The binder, an antibody Fv, covers a surface of the eukaryotic cytochrome c oxidase copper chaperone that runs from a loop bearing an arginine and two cysteines across a helical region of mixed charged and hydrophobic side chains. Every structure here is a model, and every verdict on binding is a prediction drawn from the modeled interface, not a measurement.

Target sequence: MAGKEPTSTKANGTEGPVLGKSGKRICCSCPTTKKARDLCVVNKGEDHCKDVIEAHKACLRSEGFTVK

Starting design: VH: QVQLVQSGAEVKKPGSSVKVSCKASGGGREFVLEAYSWVRQAPGQGLEWMGGILPILDLDNYAQKFQGRVTITADESTSTAYMELSSLRSEDTAVYYCARLTDTDTLDVWGQGTTVTVSS VL: DIQMTQSPSSVSTSVGDRVTITCRASQDIDINLAWYQQKPGKAPKLLIYDASTLQSGVPSRFSGSGSGTDFTLTISTLQPEDFATYYCQQNLGLPYTFGGGTKVDIK

Structure prediction before any mutation:
Amino acid sequence: MAGKEPTSTKANGTEGPVLGKSGKRICCSCPTTKKARDLCVVNKGEDHCKDVIEAHKACLRSEGFTVK
Amino acid sequence: QVQLVQSGAEVKKPGSSVKVSCKASGGGREFVLEAYSWVRQAPGQGLEWMGGILPILDLDNYAQKFQGRVTITADESTSTAYMELSSLRSEDTAVYYCARLTDTDTLDVWGQGTTVTVSS
Amino acid sequence: DIQMTQSPSSVSTSVGDRVTITCRASQDIDINLAWYQQKPGKAPKLLIYDASTLQSGVPSRFSGSGSGTDFTLTISTLQPEDFATYYCQQNLGLPYTFGGGTKVDIK
């Protein structure tokens, strides 16, 4: 089910919501892509995981987070 | 068990900069997946959050009070976070802590602290 | 910024006493509150997160309660190692902010 519009709070020097559409903080959002990213990084190191890192970032953006 | 070990004490003149290091040991490749914060404490005073970093997302945040003077970075190859504070003033005299931020946005592992003294 | 007001600023007490420390947020922070213990010359130590959840390894004599704007840390039976300064911290929004601290001293 699609989530609600994210709660938006601007902190000093940052933009974007504290909670995503799923109601979770950025650390814990998008669990499927997060798990894939974390497993890749632990096994291969960050430099070999660019595709899964970007996939997780894309999911975070769809949750309403501001991620470069 | 992850430990955070900080660089040694610094004595600085007003107008200069300081860069404090925070090496995470025991975490392995998980370093880049963890969030780290910097908190300072002036003599006899309370705790003040300065900013933080989550390296895997290339995400850094700063308290507005420090915006423009503080830069927080991380080096994944050495598992080390850094905080650089520029244009130092006497009121920047404090102990500077790094700490790991949990999934509940709390600080569960702390470095031993780095004393920075700014005097003319 | 969310301001955290902590009281009392200090308390003189004895081993075995019940100690209550309060923390008030300038706005509703739900349960987004942590408590830290700090001893002189040492880094703070996390005691409680989410207002009432004990961090692993923290003795059960520590408890937290509250939601919204008013929060309490309770030490049910003070031990000699509990003389320290205690800080609350909100983590609803950036910048994370701390209360001014409560020093718990021996009477």
């Amino acid at each position: 089910m699609a989530g609600k519009e994210p709660t938006s709070t601007k902190a000093n020097g940052t933009e974007g919501p504290v909670l995503g559409k799923s109601g979770k903080r950025i650390c814990c959002s998008c669990p499927t892509t997060k798990k894939a990213r974390d497993l890749c990084v632990v096994n291969k190191g960050e430099d070999h995981c660019k595709d899964v890192i970007e996939a997780h970032k894309a999911c975070l953006r769809s949750e309403g987070f501001t991620v470069k | 068990q992850v430990q955070l070990v900080q660089s040694g004490a610094e004595v600085k003149k007003p107008g200069s900069s300081v860069k404090v290091s925070c090496k995470a040991s025991g975490g392995g490749r998980e370093f880049v997946l963890e969030a780290y914060s910097w908190v300072r404490q002036a003599p006899g005073q309370g705790l003040e959050w300065m900013g933080g970093i989550l390296p895997i997302l290339d995400l850094d945040n700063y308290a507005q009070k420090f915006q423009g003077r503080v830069t927080i970075t991380a080096d994944e190859s050495t598992s080390t976070a850094y905080m650089e504070l520029s244009s130092l003033r006497s009121e920047d005299t404090a102990v500077y802590y790094c700490a790991r931020l949990t999934d509940t946005d709390t600080l569960d592992v702390w470095g031993q602290g780095t004393t920075v003294t700014v005097s003319s | 910024d969310i301001q955290m007001t902590q009281s009392p600023s200090s308390v003189s007490t004895s081993v075995g006493d019940r100690v209550t420390i309060t923390c008030r947020a300038s706005q509703d922070i739900d349960i987004n509150l942590a408590w830290y213990q700090q001893k002189p010359g040492k880094a703070p130590k996390l005691l409680i997160y989410d207002a009432s959840t004990l961090q692993s390894g923290v003795p059960s004599r520590f408890s937290g309660s509250g939601s919204g704007t008013d929060f309490t840390l309770t030490i049910s039976t003070l031990q000699p190692e509990d003389f320290a300064t205690y800080y609350c911290q909100q983590n609803l929004g950036l910048p994370y902010t701390f209360g001014g601290g409560t020093k718990v001293d021996i009477k």

Binder residues are marked HC (heavy chain) or LC (light chain), and unmarked residues belong to the target. Numbering is sequential along each chain and follows no antibody scheme. Each step is compared with the parent sequence, the best design up to that point.

Step 1 makes LC Leu92→Phe and LC Leu94→Ser in CDR-L3, and the binder is predicted to be tighter than the parent sequence. The leucines only graze Val18 and Thr14, respectively. In a shifted pose, LC Phe92 packs on Pro6, while LC Ser94 brushes Ser8, Thr9 and Lys10. An aromatic ring against proline is a plausible gain, though neither edit is tested alone. Both are carried forward.

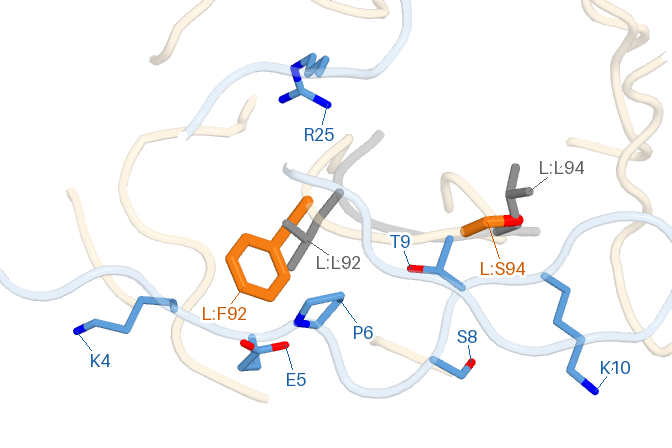
LC Leu92→Phe and LC Leu94→Ser near Pro6, Ser8, Thr9 and Lys10, with old side chains gray, new ones orange and target residues blue. These views use one predicted model apiece and draw its polar contacts as dashes; some don't hold up in repeat predictions, and the text doesn't count them.

Step 2 pairs HC Asp58→Asn in CDR-H2 with HC Asp105→Ser in CDR-H3. On this prediction, binding would be much weaker. In the parent sequence, HC Asp58 lies just within reach of Lys68, and HC Asp105 packs against Arg25 and forms a salt bridge with it. Removing both charges may contribute, but the variant has no reliable pose to show which matters.

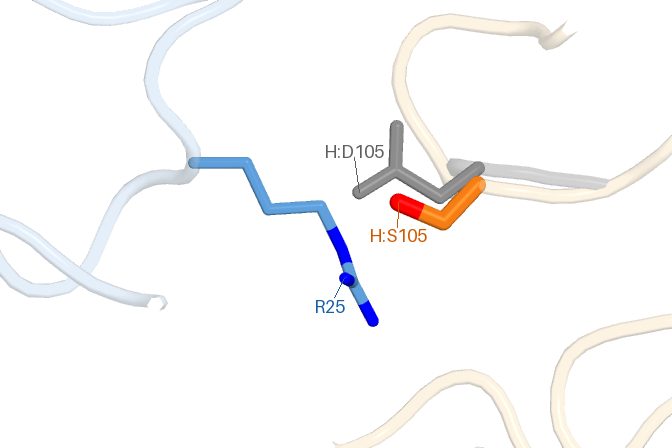
HC Asp105→Ser beside Arg25, laid onto the parent sequence's pose.

Step 3 combines HC Asn61→Ser in CDR-H2 with HC Asp105→Phe, and the computed verdict is strongly destabilizing for binding. HC Asn61 has only a glancing contact with Lys10, and phenylalanine cannot keep the salt bridge to Arg25. The model finds no convincing placement, so it is unclear whether the side chains themselves or their setting in this parent sequence are at fault.

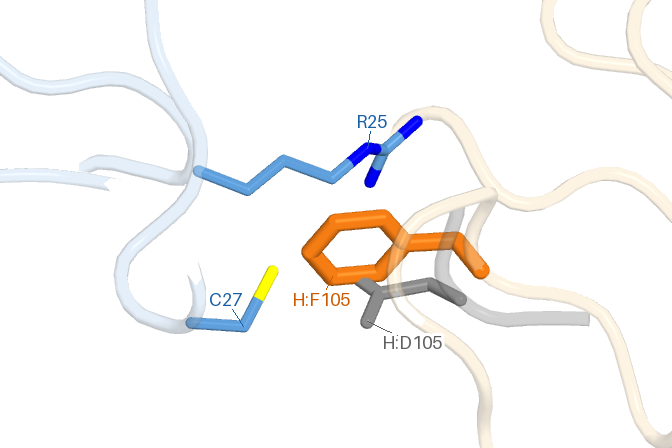
HC Asp105→Phe near Arg25 and Cys27, laid onto the parent sequence's pose.

Step 4 introduces HC Val32→Pro in CDR-H1 and HC Thr104→Gly in CDR-H3. In silico, these should leave affinity about the same. Proline skims Val41 and Glu46 as valine does, and glycine makes a backbone hydrogen bond to Arg25. As the pose shifts, HC Asp103 trades packing on Cys28 for a salt bridge with Lys34, HC Asp105 moves its packing from Arg25 to Cys27, and LC Phe92 gains Val18. Gains and losses seem to cancel, and neither edit is kept.

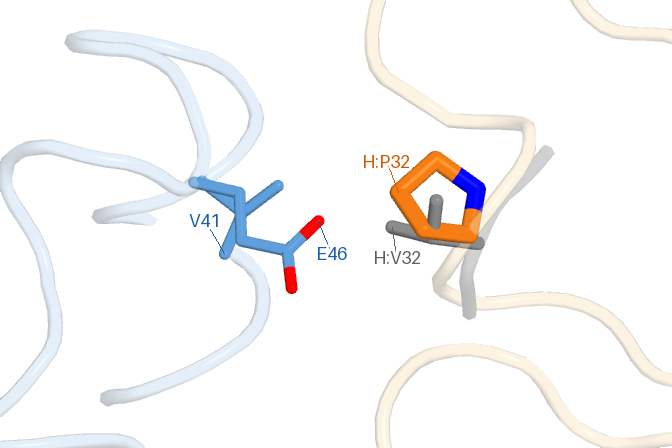
HC Val32→Pro next to Val41 and Glu46.

Step 5 makes HC Leu57→Val, HC Asn61→Thr and LC Phe92→Asp, which are predicted to render the binder far less potent at binding. HC Leu57, in CDR-H2, normally packs on Ile26, Lys57 and Leu60, and the shorter valine may not reach them. Aspartate replaces the ring on Pro6 with a charge, and the light touch of HC Asn61 on Lys10 is also at stake. Without a dependable pose, these effects cannot be separated.

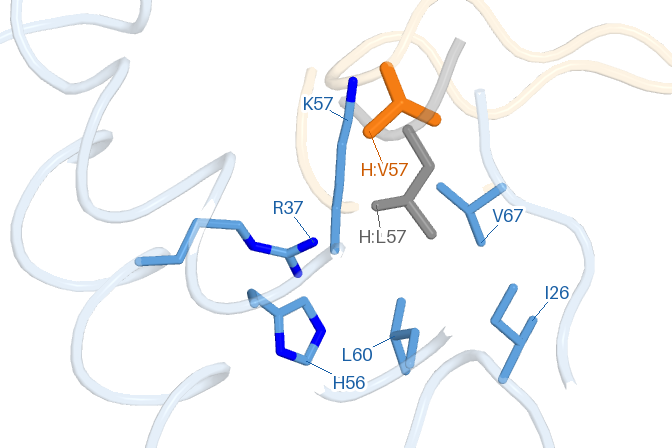
HC Leu57→Val among Ile26, Lys57 and Leu60, laid onto the parent sequence's pose.

Step 6 tries HC Leu33→Phe in CDR-H1 and LC Asn32→Gln in CDR-L1. Put simply, the binder is expected to stick much less tightly. HC Leu33 rests on Asp38 and Val41, and LC Asn32 hydrogen-bonds to Arg25. The larger ring may fit poorly against the helix, and the longer amide may be misplaced, but the modeled complex is too uncertain to confirm either.

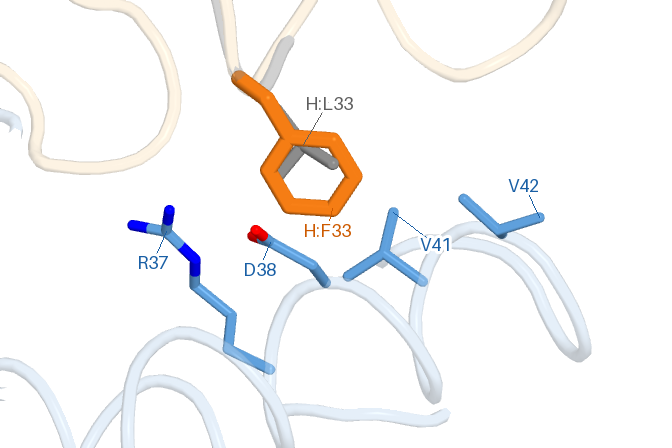
HC Leu33→Phe near Arg37, Asp38, Val41 and Val42.

Step 7 brings in HC Asn61→Tyr and LC Gly93→Ser, and the model has the binder likely looser than the parent sequence. Tyrosine loses the faint Lys10 contact and finds no steady partner. Serine packs on Val18, where glycine only brushes Ser8 and Val18. The pose shifts, and these contacts do not explain the decline.

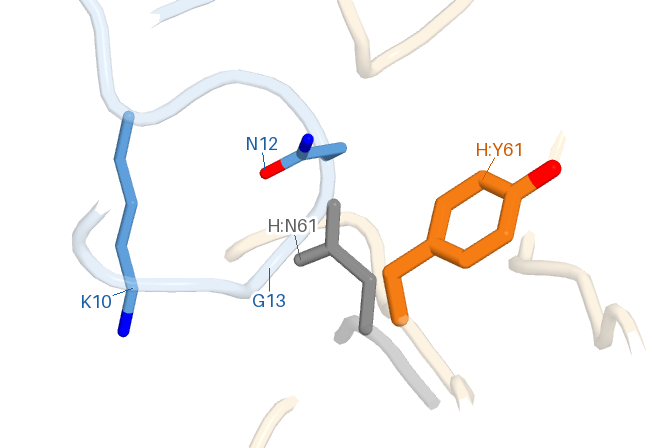
HC Asn61→Tyr near Lys10, Asn12 and Gly13.

Step 8 joins HC Ile56→Asp in CDR-H2 to LC Phe92→Gly. On this prediction, binding would be far weaker. HC Ile56 packs among Arg37, Glu46 and Ile53, so aspartate would lose nonpolar contact and bring its charge close to a glutamate. Glycine removes the ring that lies on Pro6. Either could explain why no credible pose emerges.

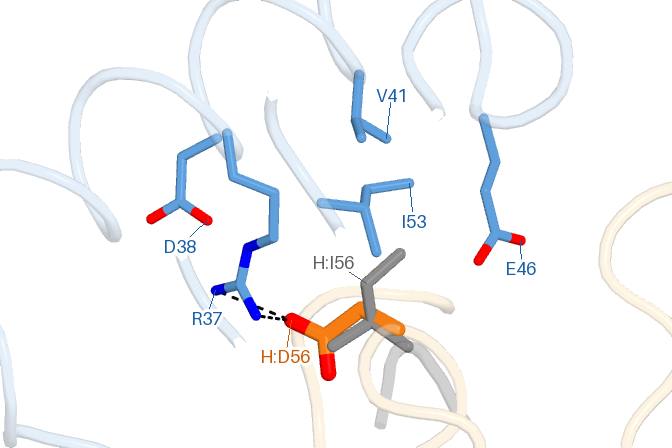
HC Ile56→Asp among Arg37, Glu46 and Ile53.

Step 9 changes CDR-H1 with HC Arg29→Lys and HC Val32→Pro, and the computed verdict is destabilizing for binding. The arginine hydrogen-bonds to the backbone of Val42 and Asn43 and packs on Val42, Lys44 and Gly45. Lysine loses the Val42 hydrogen bond and the Gly45 contact, and HC Asp103 leaves Cys28 as the pose shifts. Proline keeps valine's light contacts and was also part of the neutral step 4, so lysine is the likelier cause. Arginine's broad guanidinium group can probably reach more backbone carbonyls at this helix end than a single amine can.

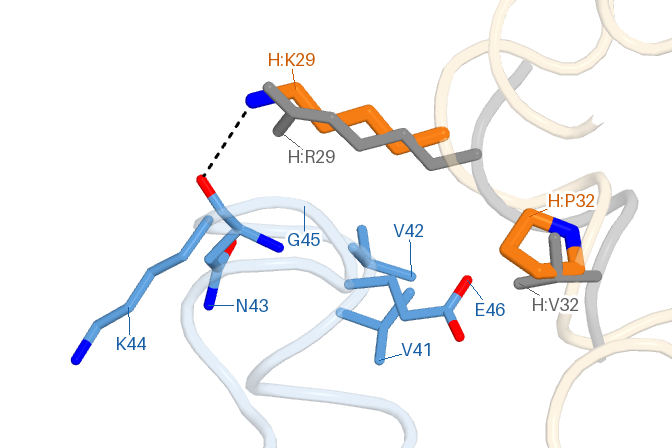
HC Arg29→Lys and HC Val32→Pro along the stretch from Val41 to Glu46.

Step 10 makes HC Asp60→Asn in CDR-H2, plus LC Gln27→Tyr and LC Asp28→Trp in CDR-L1. In silico, these should lower affinity sharply. None of the original residues touches the target steadily, and the variant has no trustworthy pose, so contacts offer no explanation.

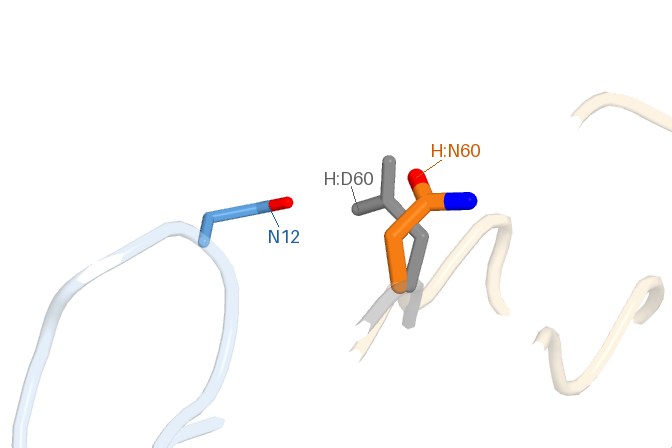
HC Asp60→Asn near Asn12, laid onto the parent sequence's pose.

Step 11 combines HC Glu34→Lys, HC Asn61→Ser and LC Asn32→Phe, which are predicted to render the binder more potent at binding. Neither new HC residue holds a steady contact. LC Phe32 exchanges the hydrogen bond to Arg25 for packing, plausibly because an aromatic face suits arginine's flat, charged end.

The pose shifts too. HC Asp103 gains a salt bridge with Lys34, HC Thr104 a backbone hydrogen bond to Arg25, and HC Asp105 packing on Cys27. Packing is lost between HC Leu57 and Ile26, HC Asp103 and Cys28, and HC Asp105 and Arg25. The three edits share the credit and enter the parent sequence together.

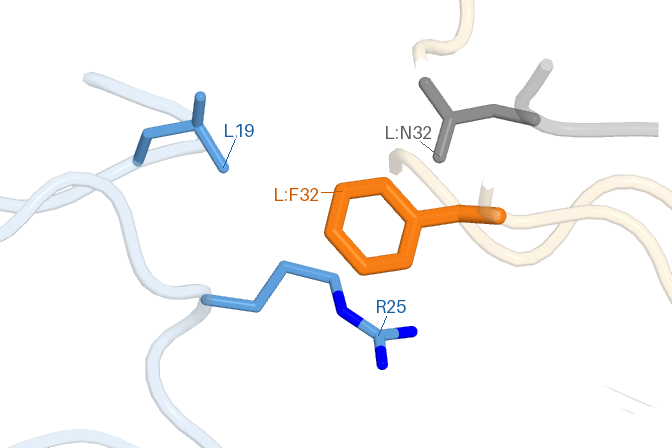
LC Asn32→Phe beside Leu19 and Arg25.

Step 12 tries HC Thr104→Glu with LC Asp50→Trp in CDR-L2. Put simply, the binder is expected to stick less tightly. Both original residues meet Arg25, the threonine through a backbone hydrogen bond and the aspartate only marginally, and neither replacement keeps a steady contact. In the shifted pose, Arg25 gains a salt bridge with HC Asp105 and a backbone hydrogen bond with LC Phe92, which loses Leu19. The new bonds apparently fail to compensate.

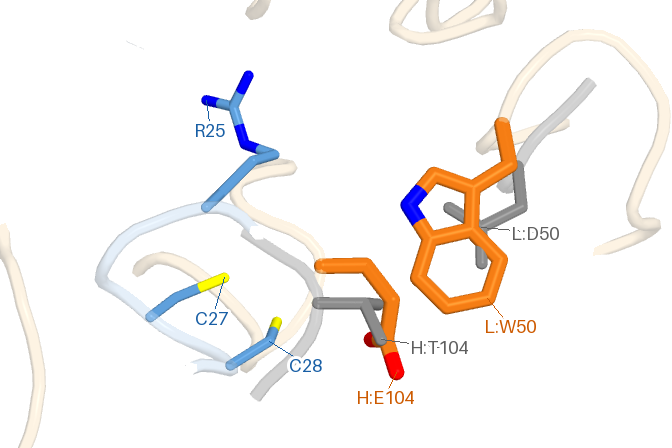
HC Thr104→Glu and LC Asp50→Trp near Arg25, Cys27 and Cys28.

Step 13 makes HC Leu33→Ala and HC Leu57→Ser, and the model has the binder likely far looser than the parent sequence. The first leucine covers Asp38 and Val41, and the second Lys57 and Leu60. Shrinking both presumably removes much of the nonpolar grip on the helices, and no well-defined pose remains.

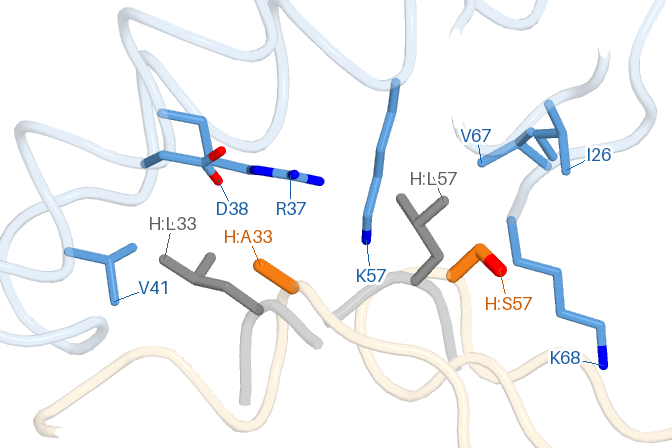
HC Leu33→Ala and HC Leu57→Ser near Ile26, Asp38, Val41 and Lys57.

Step 14 pairs HC Leu57→Phe with LC Asp50→Glu. On this prediction, binding would be weaker. The pose moves, but phenylalanine still packs on Lys57 and Leu60, and glutamate grazes Arg25 just as aspartate does. The unchanged partners leave the loss unexplained, although leucine's shape may simply fit better.

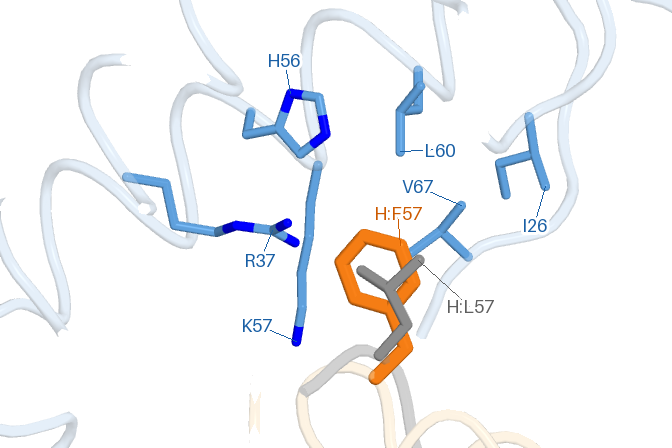
HC Leu57→Phe among Ile26, Lys57 and Leu60.

Step 15 introduces HC Arg29→Lys and HC Glu30→Thr, and the computed verdict is destabilizing for binding. Lysine packs on Val42 and Gly45 but gives up Val41, Lys44 and the backbone hydrogen bonds to Val42 and Asn43. Threonine, like glutamate, only skims Val42. HC Asp105 regains its salt bridge with Arg25, evidently to little avail. As in step 9, positive charge alone seems unable to replace arginine.

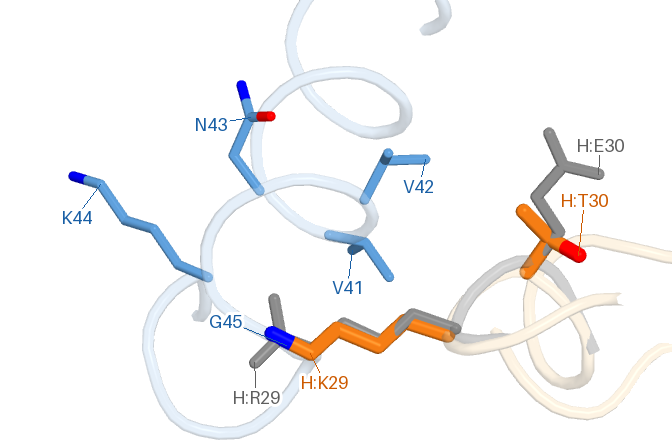
HC Arg29→Lys and HC Glu30→Thr along the stretch from Val41 to Gly45.

Step 16 makes LC Phe32→Lys, LC Asn91→Tyr and LC Ser94→Ile. In silico, these should lower affinity. Lysine hardly reaches Arg25, perhaps because like charges repel. Tyrosine keeps the backbone hydrogen bond to Arg25, and isoleucine merely brushes Ala2, Gly3 and Lys4. The shifted pose adds Ile26 packing for HC Leu57 and an Arg25 backbone bond for LC Phe92. However, HC Thr104 loses its bond to Arg25, HC Asp105 leaves Cys27, and LC Phe92 leaves Val18.

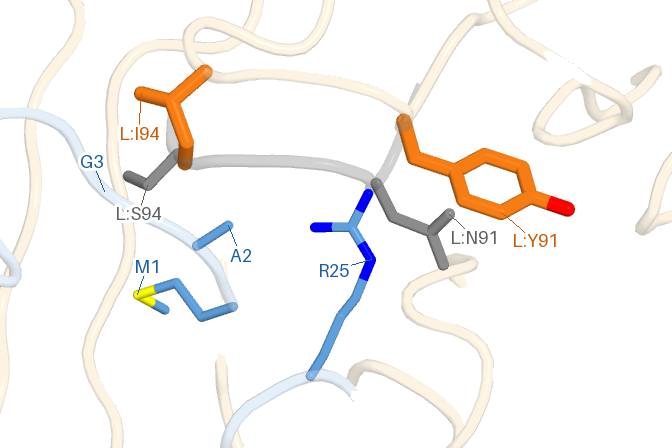
LC Asn91→Tyr and LC Ser94→Ile with Met1, Ala2, Gly3 and Arg25.

Step 17 combines HC Arg29→His, LC Phe32→Asp and LC Phe92→Asn, which are predicted to render the binder much less potent at binding. Histidine packs on Val41, Val42 and Gly45 but loses Lys44 and the backbone hydrogen bonds. LC Asn92 only grazes Val18 and Arg25, where the ring packs on Val18 and Leu19. The pose shifts, and CDR-H3 loses its Lys34 salt bridge, Arg25 backbone bond and Cys27 packing, while HC Leu57 regains Ile26. LC Asp32 and HC Asp105 both form salt bridges with Arg25, but charge pairing apparently cannot repay so many losses.

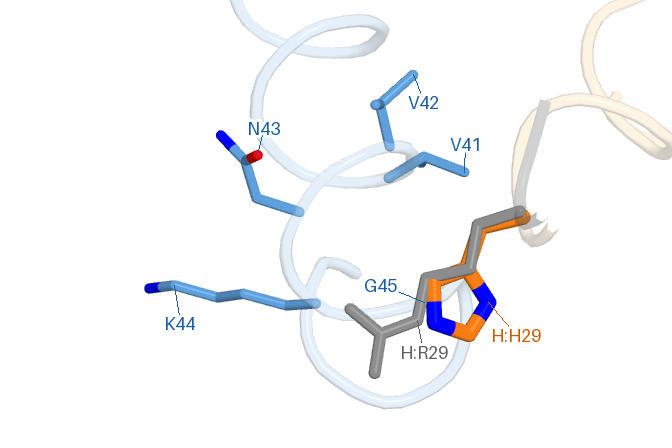
HC Arg29→His along the stretch from Val41 to Gly45.

Step 18 makes HC Asp105→Phe and HC Leu107→Met in CDR-H3. Put simply, the binder is expected to stick more tightly. The aspartate packs on Cys27, and in a shifted pose the phenylalanine covers both Ile26 and Cys27, nonpolar partners that suit a ring. HC Met107, like the leucine, has no steady contact, though it could act indirectly. Both edits are kept. The same phenylalanine fared badly in step 3, so its value probably depends on context: since step 11, this position has packed on Cys27 instead of Arg25.

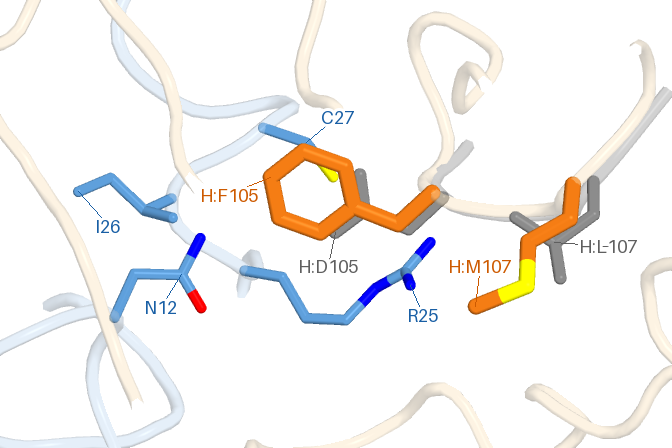
HC Asp105→Phe and HC Leu107→Met with Asn12, Arg25, Ile26 and Cys27.

The best design overall carries the edits of steps 1, 11 and 18. It is predicted to bind far better than the starting design, and its interface is modeled with confidence.

Final design: VH: QVQLVQSGAEVKKPGSSVKVSCKASGGGREFVLKAYSWVRQAPGQGLEWMGGILPILDLDSYAQKFQGRVTITADESTSTAYMELSSLRSEDTAVYYCARLTDTFTMDVWGQGTTVTVSS VL: DIQMTQSPSSVSTSVGDRVTITCRASQDIDIFLAWYQQKPGKAPKLLIYDASTLQSGVPSRFSGSGSGTDFTLTISTLQPEDFATYYCQQNFGSPYTFGGGTKVDIK

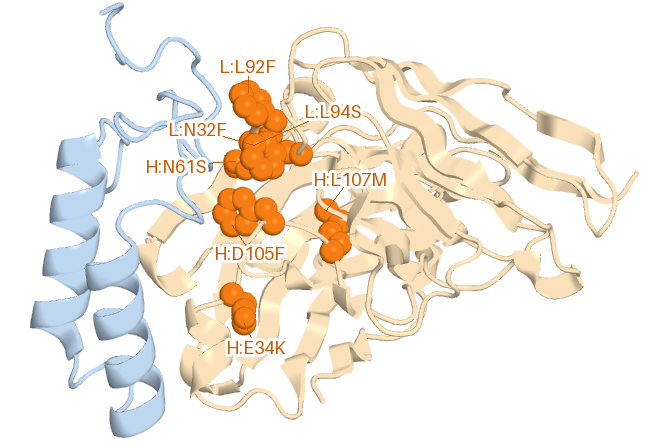
The whole final complex, with the target pale blue, the binder pale orange and side chains that differ from the start as orange spheres.

On the target's helical region, the predictions favor arginine at HC 29, bonding to the backbone of Val42 and Asn43, and medium-sized aliphatic side chains: HC Leu33 on Asp38 and Val41, HC Ile56 among Arg37, Glu46 and Ile53, and HC Leu57 on Lys57 and Leu60. Salt bridges from HC Asp58 to Lys57 and from HC Asp103 to Lys34 accompany this packing.

On the loop, they favor aromatic rings: LC Phe32 on Arg25, LC Phe92 on Val18 and Leu19, and HC Phe105 on Ile26 and Cys27. Backbone hydrogen bonds from HC Thr104 and LC Asn91 also hold Arg25, and HC Leu59 packs on Asn12.

Every step changes several residues, so these preferences are inferences. The predictions argue against replacing HC Arg29 with lysine or histidine, resizing the aliphatic anchors or making them polar, and removing the LC rings. They also argue against pursuing salt bridges to Arg25 at the expense of the packing and backbone bonds around it.